# A helical minibinder against a bacterial cytochrome c

The binder covered a partly helical, partly looped surface of a cytochrome c from a candidate bacterial phylum. It was a 69-residue minibinder that met this surface with its second and third helices.

Target sequence: MRGSGGRRAVTRRGAVAGRLLVLLVAALASDGAGADATAQSQIARGRALYVQYCFACHLPGSVGPELTREVLAGMGTARNLFNFIRTAMPQNAPGSLTDQEYWDILAHMLVEAGLLPAEMRPGPETADSIRLAP

Starting binder: DRRERIRKKFRKDLKKFKERMKDIKKMSKDELRKLARELTKLAKKYPDVEEGPEEIIEFAEQLARELRQ

Backbone model:
Amino acid sequence: MRGSGGRRAVTRRGAVAGRLLVLLVAALASDGAGADATAQSQIARGRALYVQYCFACHLPGSVGPELTREVLAGMGTARNLFNFIRTAMPQNAPGSLTDQEYWDILAHMLVEAGLLPAEMRPGPETADSIRLAP
Amino acid sequence: DRRERIRKKFRKDLKKFKERMKDIKKMSKDELRKLARELTKLAKKYPDVEEGPEEIIEFAEQLARELRQ
Repeated sequence: MRGSGGRRAVTRRGAVAGRLLVLLVAALASDGAGADATAQSQIARGRALYVQYCFACHLPGSVGPELTREVLAGMGTARNLFNFIRTAMPQNAPGSLTDQEYWDILAHMLVEAGLLPAEMRPGPETADSIRLAP
Repeated sequence: DRRERIRKKFRKDLKKFKERMKDIKKMSKDELRKLARELTKLAKKYPDVEEGPEEIIEFAEQLARELRQ
């Protein structure tokens, strides 16, 4: 039982991976940690922006449609979704956010809907390759 | 400093909001949507509080779940 409390999967300095709690699966906790942290930071920024600008209008019964998996997948690609929200949203101030803020919001929406792996970073370079198929 | 005063104001407002969240099971759907609009205003009022988004997002998720019932 000694591994539970004492192991603590705790911080090991000397690695810039930033994640230390799963050294037991070292064969699996490898190069992805850095990219995963960057993608997670994008998702976190997007969630905050979504609450600030999108959330109230897109709740069930509100003025905007609920942003379900099916609605988002209907946009086809991340490019199409980005172009739409960048030009049309928020409806009371279309285009008022930066391009990066729209990519951050898009990351949150797609991960939340199960349309994007949490490790993937949507942006100008990946926009056409991220397919939103049901 | 000024940053600390802002964080204290945020926590005070968040605590008041948290008390209202205790009653969401009793709220009508229109009341829930109004509370969600108030949450969005709270999020906009304190954009620079680093630890602020996590608790706000948790409340947003609770409100969304309640509205979907």

On the target, the helical part of the site included R47, A48, V51, Q52, Y53, F55 and A56, and the loop part included L59, P60, G61, S62 and E66. All structures and binding effects described here were computed, and none was measured. Each mutant was built on the running best, initially the starting binder, and compared with it. Mutations always refer to the binder.

## The charged rim of the interface

R68M replaced an arginine at the end of helix 3 that formed a salt bridge with target E66. Carrying R68M, the binder was predicted to interact with the target more weakly than the running best did. No reliable bound arrangement emerged. Methionine is long but uncharged, so the loss of the charge pair was a plausible cause.

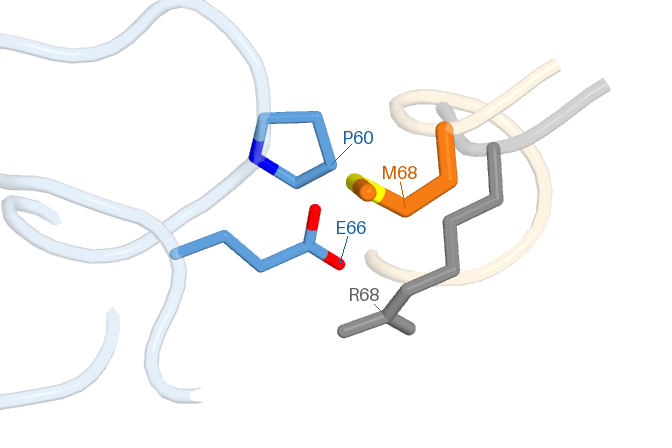
R68M is laid onto the earlier design's pose near target P60 and E66, with the old side chain gray, the new one orange and target residues blue. These views use one predicted model apiece and draw its polar contacts as dashes; the text follows the consensus of the predictions, so the two can differ.

K44M changed a helix 2 lysine that lay against target Q52 and Y53. In the K44M variant, the modelled interaction was weakened. The binder could not be placed with confidence. Methionine resembles the hydrocarbon stem of lysine, which suggested that the charged tip also mattered at this polar edge.

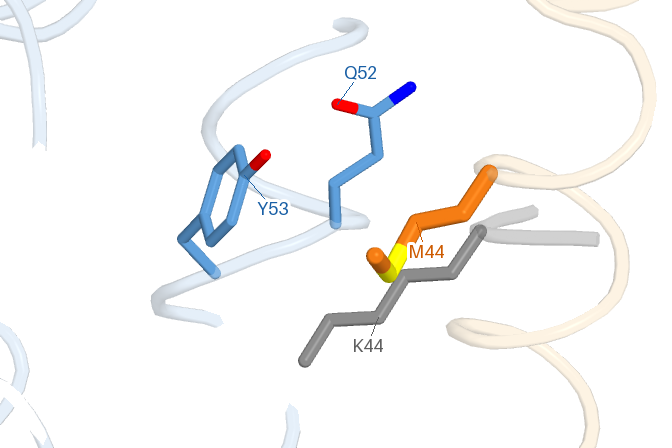
K44M is shown with target Q52 and Y53.

The next mutant combined K44E, at the same lysine, with A64F, at a helix 3 alanine that only grazed target F55 and L59. The prediction marked this pair as a loser for binding the target. The pose was again uncertain. The charge reversal or the bulky new ring could have been responsible, and the two were not separated.

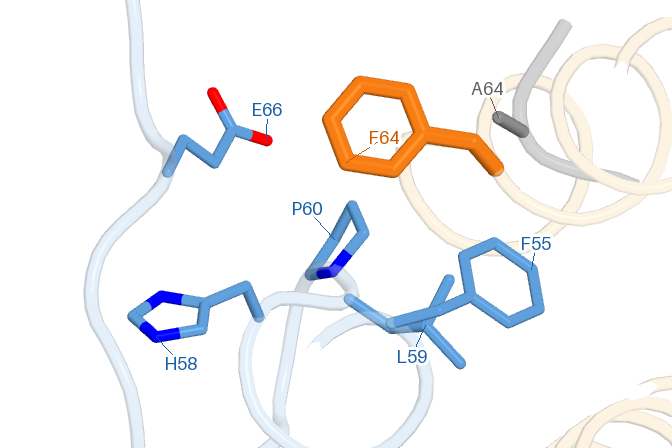
A64F is shown with target F55, H58, L59, P60 and E66.

## The binder's connecting loop and the end of helix 2

P47S replaced a proline in the loop between helices 2 and 3 that had no consistent contact with the target. With P47S engineered into the binder, the target was predicted to find it a much tighter partner. The serine only brushed target Q52, but binder A43 now rested against that glutamine, and binder E61 no longer sat close to the like-charged target E112. Removing the rigid proline may have let the helices settle more favorably, since the serine's own contact seemed too slight to explain the gain. This mutant became the running best.

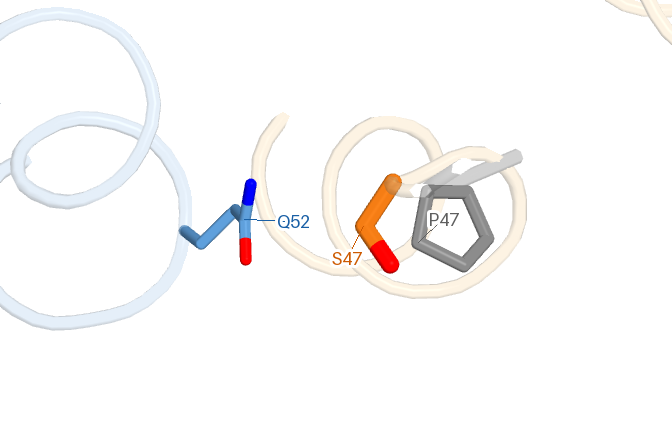
P47S is shown with target Q52.

K44S shortened the lysine lying against target Q52 and Y53. Carrying K44S, the binder formed a computed interaction weaker than that of the running best. Serine scarcely reached Q52 and lost Y53. Together with K44M, this suggested that the position benefited from both the length and the charge of lysine.

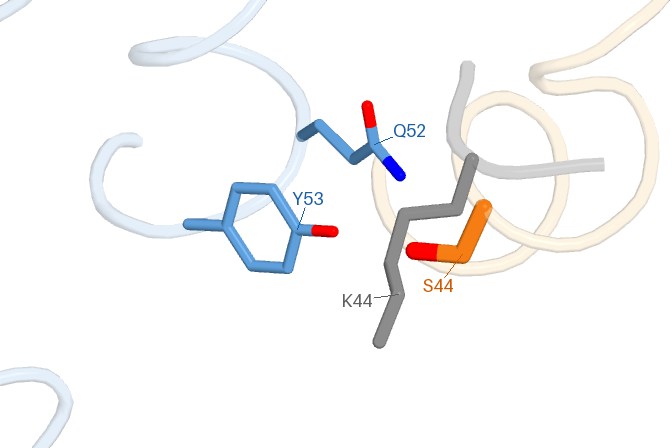
K44S is shown with target Q52 and Y53.

## Around the target's L59 and P60

I56Y and L67R were introduced together in helix 3, where I56 lightly touched target V51 and L67 packed against target L59 and P60. In this variant, the predicted interaction was greatly weakened. No dependable pose was found. Arginine would put a charge against a nonpolar patch, and tyrosine might crowd the space beside V51, so either could have disrupted the fit.

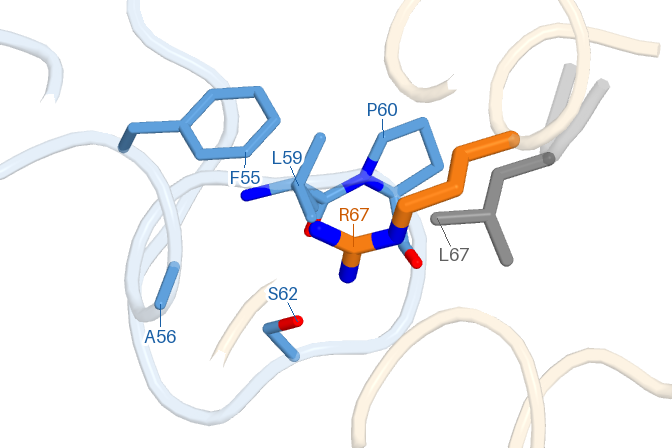
L67R is laid onto the earlier design's pose with target F55, A56, L59, P60 and S62.

R33H was paired with K44Y. Binder R33 hydrogen-bonded to the backbone of target P60 and lay against G61, while binder K44 contacted target Q52 and Y53. The pair came out as a predicted loser for binding. Histidine kept the hydrogen bond and the G61 contact and added target S62, and tyrosine retained both of the lysine's partners. The contacts therefore did not explain the decline, although it was consistent with a preference for lysine at position 44.

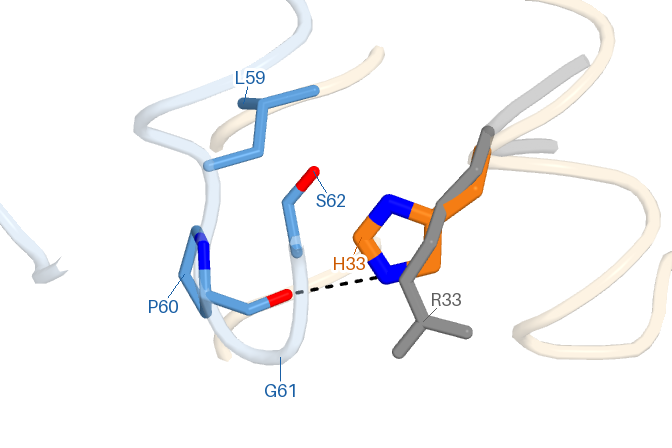
R33H is shown with target L59, P60, G61 and S62.

P53K and A64L changed two helix 3 residues: a proline resting on target A48 and the alanine that grazed target F55 and L59. With both engineered into the binder, the target was expected to find it a tighter partner. The lysine made only glancing contact with target A48 and Q52, whereas the leucine packed against L59 and P60. Filling space beside this nonpolar patch was a likely source of the gain, though a contribution from replacing the proline could not be excluded. Both mutations joined P47S in the running best.

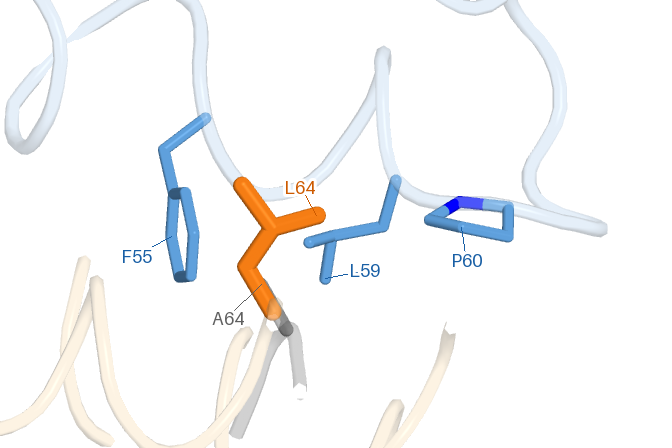
A64L is shown with target F55, L59 and P60.

L63M and L64Y altered adjacent leucines, the first just touching target F55 and the second seated on target L59 and P60. Carrying both, the binder was modelled to interact more weakly than the running best. Methionine made fuller contact with F55, and tyrosine still lay on L59 and P60, so no lost contact accounted for the result. An aromatic ring may have fitted position 64 less well than leucine, but the mutations were not tested apart.

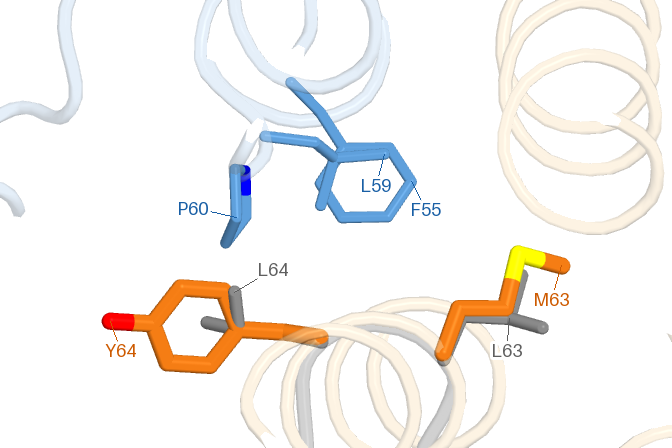
L64Y and L63M are shown with target F55, L59 and P60.

R33M removed the arginine that bonded to the backbone of target P60, and A43T enlarged the alanine against target Q52. In this double variant, the computed interaction was sharply weakened. Methionine lay against target L59 and S62 without the hydrogen bond. Threonine kept the Q52 contact, but binder K44 lost target Y53. One possible reading was that the branched side chain at position 43 disturbed the seating of its neighbor, although the methionine's share was unresolved.

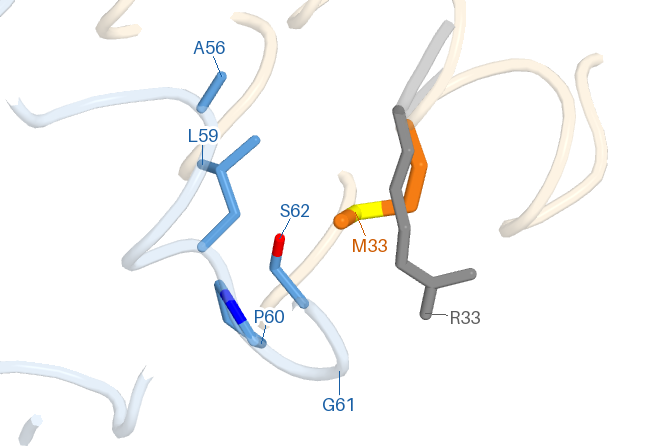
R33M is shown with target A56, L59, P60, G61 and S62.

R33Y changed the same arginine, alongside E61R at a helix 3 glutamate that skimmed target R47. The calculation made this combination a heavy loser for binding. Tyrosine preserved the bond to the target's P60 backbone and contacted L59 and G61, while the new arginine sat close to target R47. Binder A43 lost target Q52, and binder L67 lost target P60. Repulsion between the two arginines may have shifted the binder, though a role for the tyrosine remained possible.

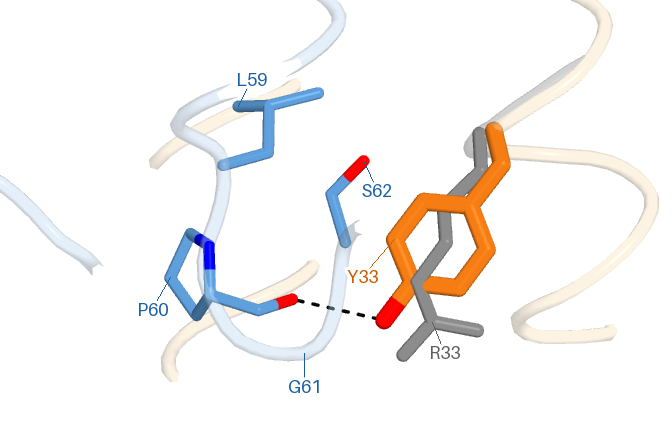
R33Y is shown with target L59, P60, G61 and S62.

## Along the faces of helices 2 and 3

R37Q replaced a helix 2 arginine in marginal contact with target A56. With R37Q engineered in, the target was predicted to find the binder an essentially unchanged partner. Glutamine touched A56 just as lightly, suggesting that this peripheral position contributed little. The mutation was not carried forward.

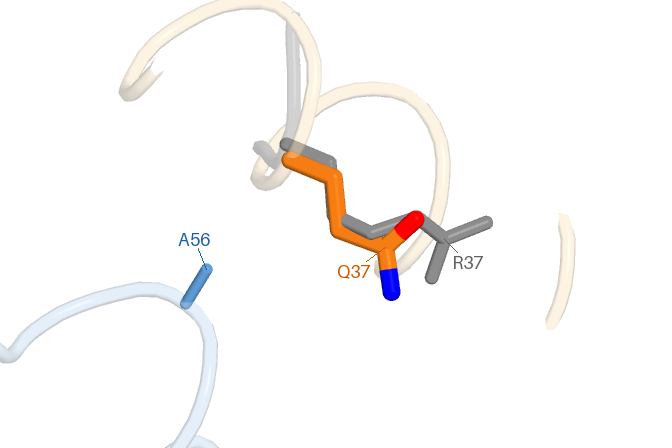
R37Q is shown with target A56.

A43P and L64V changed the alanine against target Q52 and the leucine on target L59 and P60. Carrying these, the binder formed a predicted interaction far weaker than that of the running best. Proline still contacted Q52, but binder T40 lost its hydrogen bond to the backbone of target V51, and binder K44 lost target Y53. Valine met target F55 instead of the loop. New packing of binder A60 on target V51 and binder L63 on F55 did not compensate. Proline probably distorted helix 2, and valine appeared too short to stand in for leucine, so both may have contributed.

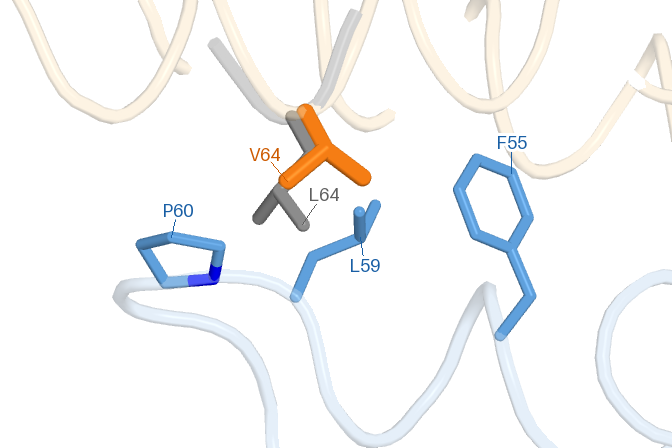
L64V is shown with target F55, L59 and P60.

R33E reversed the charge of the arginine at target P60 and G61, while I57M replaced a helix 3 isoleucine lying on target R47 and A48. In this variant, the modelled interaction was severely weakened. Glutamate lost the hydrogen bond and only skirted target P60, G61 and S62. Methionine kept both of the isoleucine's partners, and binder E54 gained a salt bridge with target R47. An acidic group may have been poorly suited to the backbone carbonyls of the target's loop, but its effect was not isolated.

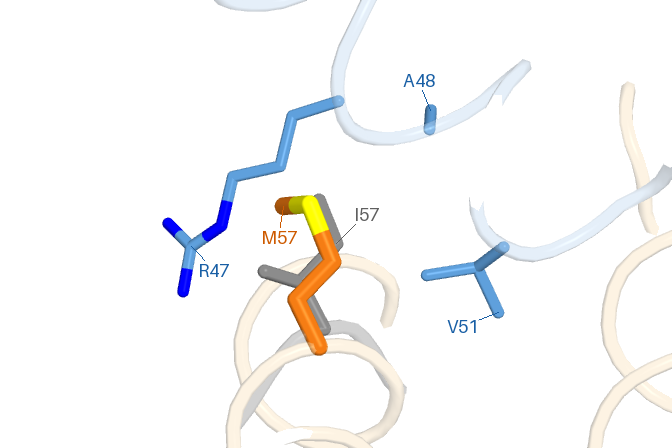
I57M is shown with target R47, A48 and V51.

A43L and A60E enlarged two alanines, which rested on target Q52 and F55, respectively. The prediction rated this pair a major loser for binding. Both new side chains kept those partners and also reached target V51, while binder K44 again lost target Y53. That loss had now accompanied every substitution at position 43, suggesting limited room there. Placing glutamate against the nonpolar V51 and F55 could also have been costly, because a charge gives up its surrounding water when buried.

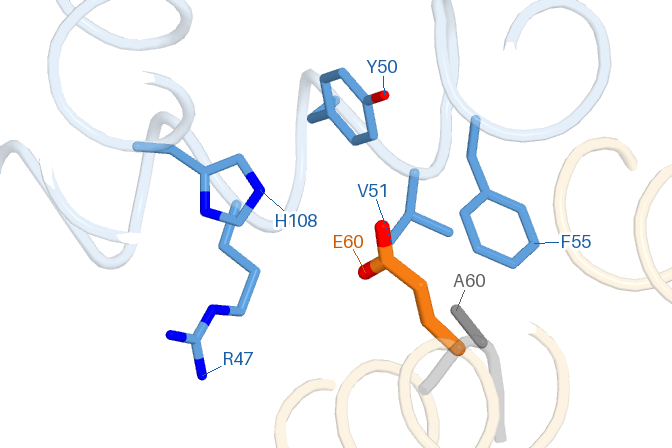
A60E is shown with target R47, Y50, V51, F55 and H108.

R33L changed only the arginine that bonded to the backbone of target P60 and lay on G61. With R33L engineered in, the target was expected to find the binder about as tight a partner as before. Leucine packed against target L59 and S62, and binder L63 settled onto target F55. The hydrogen bond thus appeared replaceable by nonpolar packing, and its loss alone was unlikely to explain the earlier declines involving position 33. The running best retained arginine.

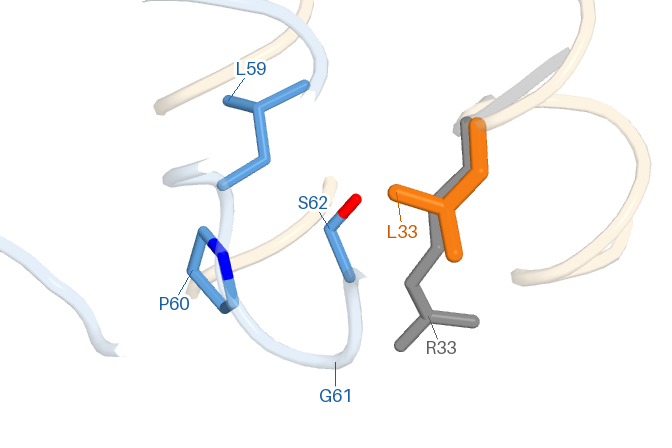
R33L is shown with target L59, P60, G61 and S62.

A36G and I57V trimmed the alanine against target F55 and the isoleucine against target R47 and A48. Carrying both, the binder formed a predicted interaction stronger than that of the running best. Glycine only brushed target F55, A56 and L59, and valine kept R47 alone. Elsewhere, binder L39 and I56 now packed against target V51, and binder L63 against F55. The smaller residues may have let both helices approach this nonpolar patch more closely, although neither could be credited individually. Both mutations were carried forward.

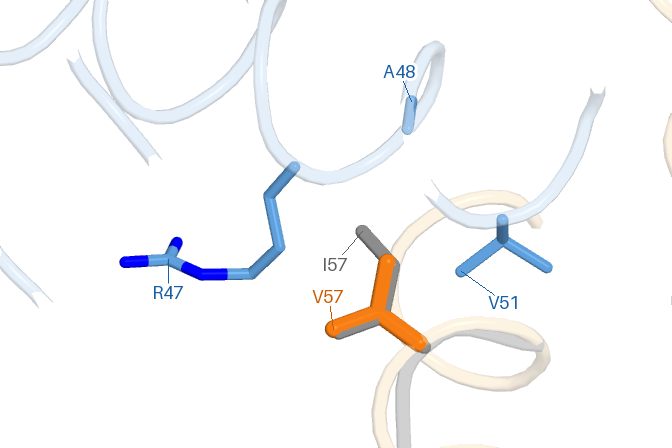
I57V is shown with target R47, A48 and V51.

## The assembled interface

The best design overall contained A36G, P47S, P53K, I57V and A64L. It was predicted to bind far better than the starting binder, and its interface was modelled with confidence.

Final binder: DRRERIRKKFRKDLKKFKERMKDIKKMSKDELRKLGRELTKLAKKYSDVEEGKEEIVEFAEQLLRELRQ

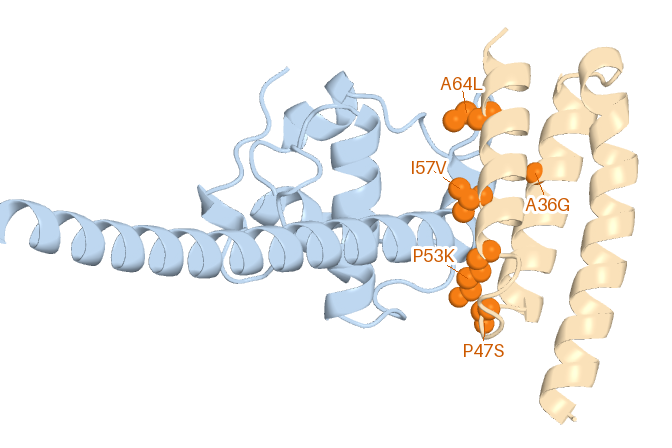
The final complex is shown with the target pale blue, the binder pale orange and the side chains that differ from the start as orange spheres.

## What the target wants from a binder

The predictions favored a closely fitted nonpolar center. Binder L39, I56, A60 and L63 covered target V51 and F55, binder L64 and L67 met the loop around target P60, and binder V57 lay against target R47. Small residues at binder positions 36, 43 and 60 accompanied the best fit, and leucine was the preferred residue tried at 64, though all of this evidence came from paired mutations.

At the rim, the predictions favored binder K44 against target Q52 and Y53, binder R68 opposite target E66, and serine over proline in the binder's connecting loop. Binder T40 supplied a hydrogen bond to the backbone of target V51 but was never varied. Position 33 accepted arginine or leucine, and position 37 arginine or glutamine.

The predictions argued against replacing binder K44 or R68. With less certainty, they also disfavored larger residues or proline at binder position 43, charges at 60 or 67, a negative charge at 33, tyrosine at 56, aromatic rings at 64, and a positive charge at 61 facing target R47.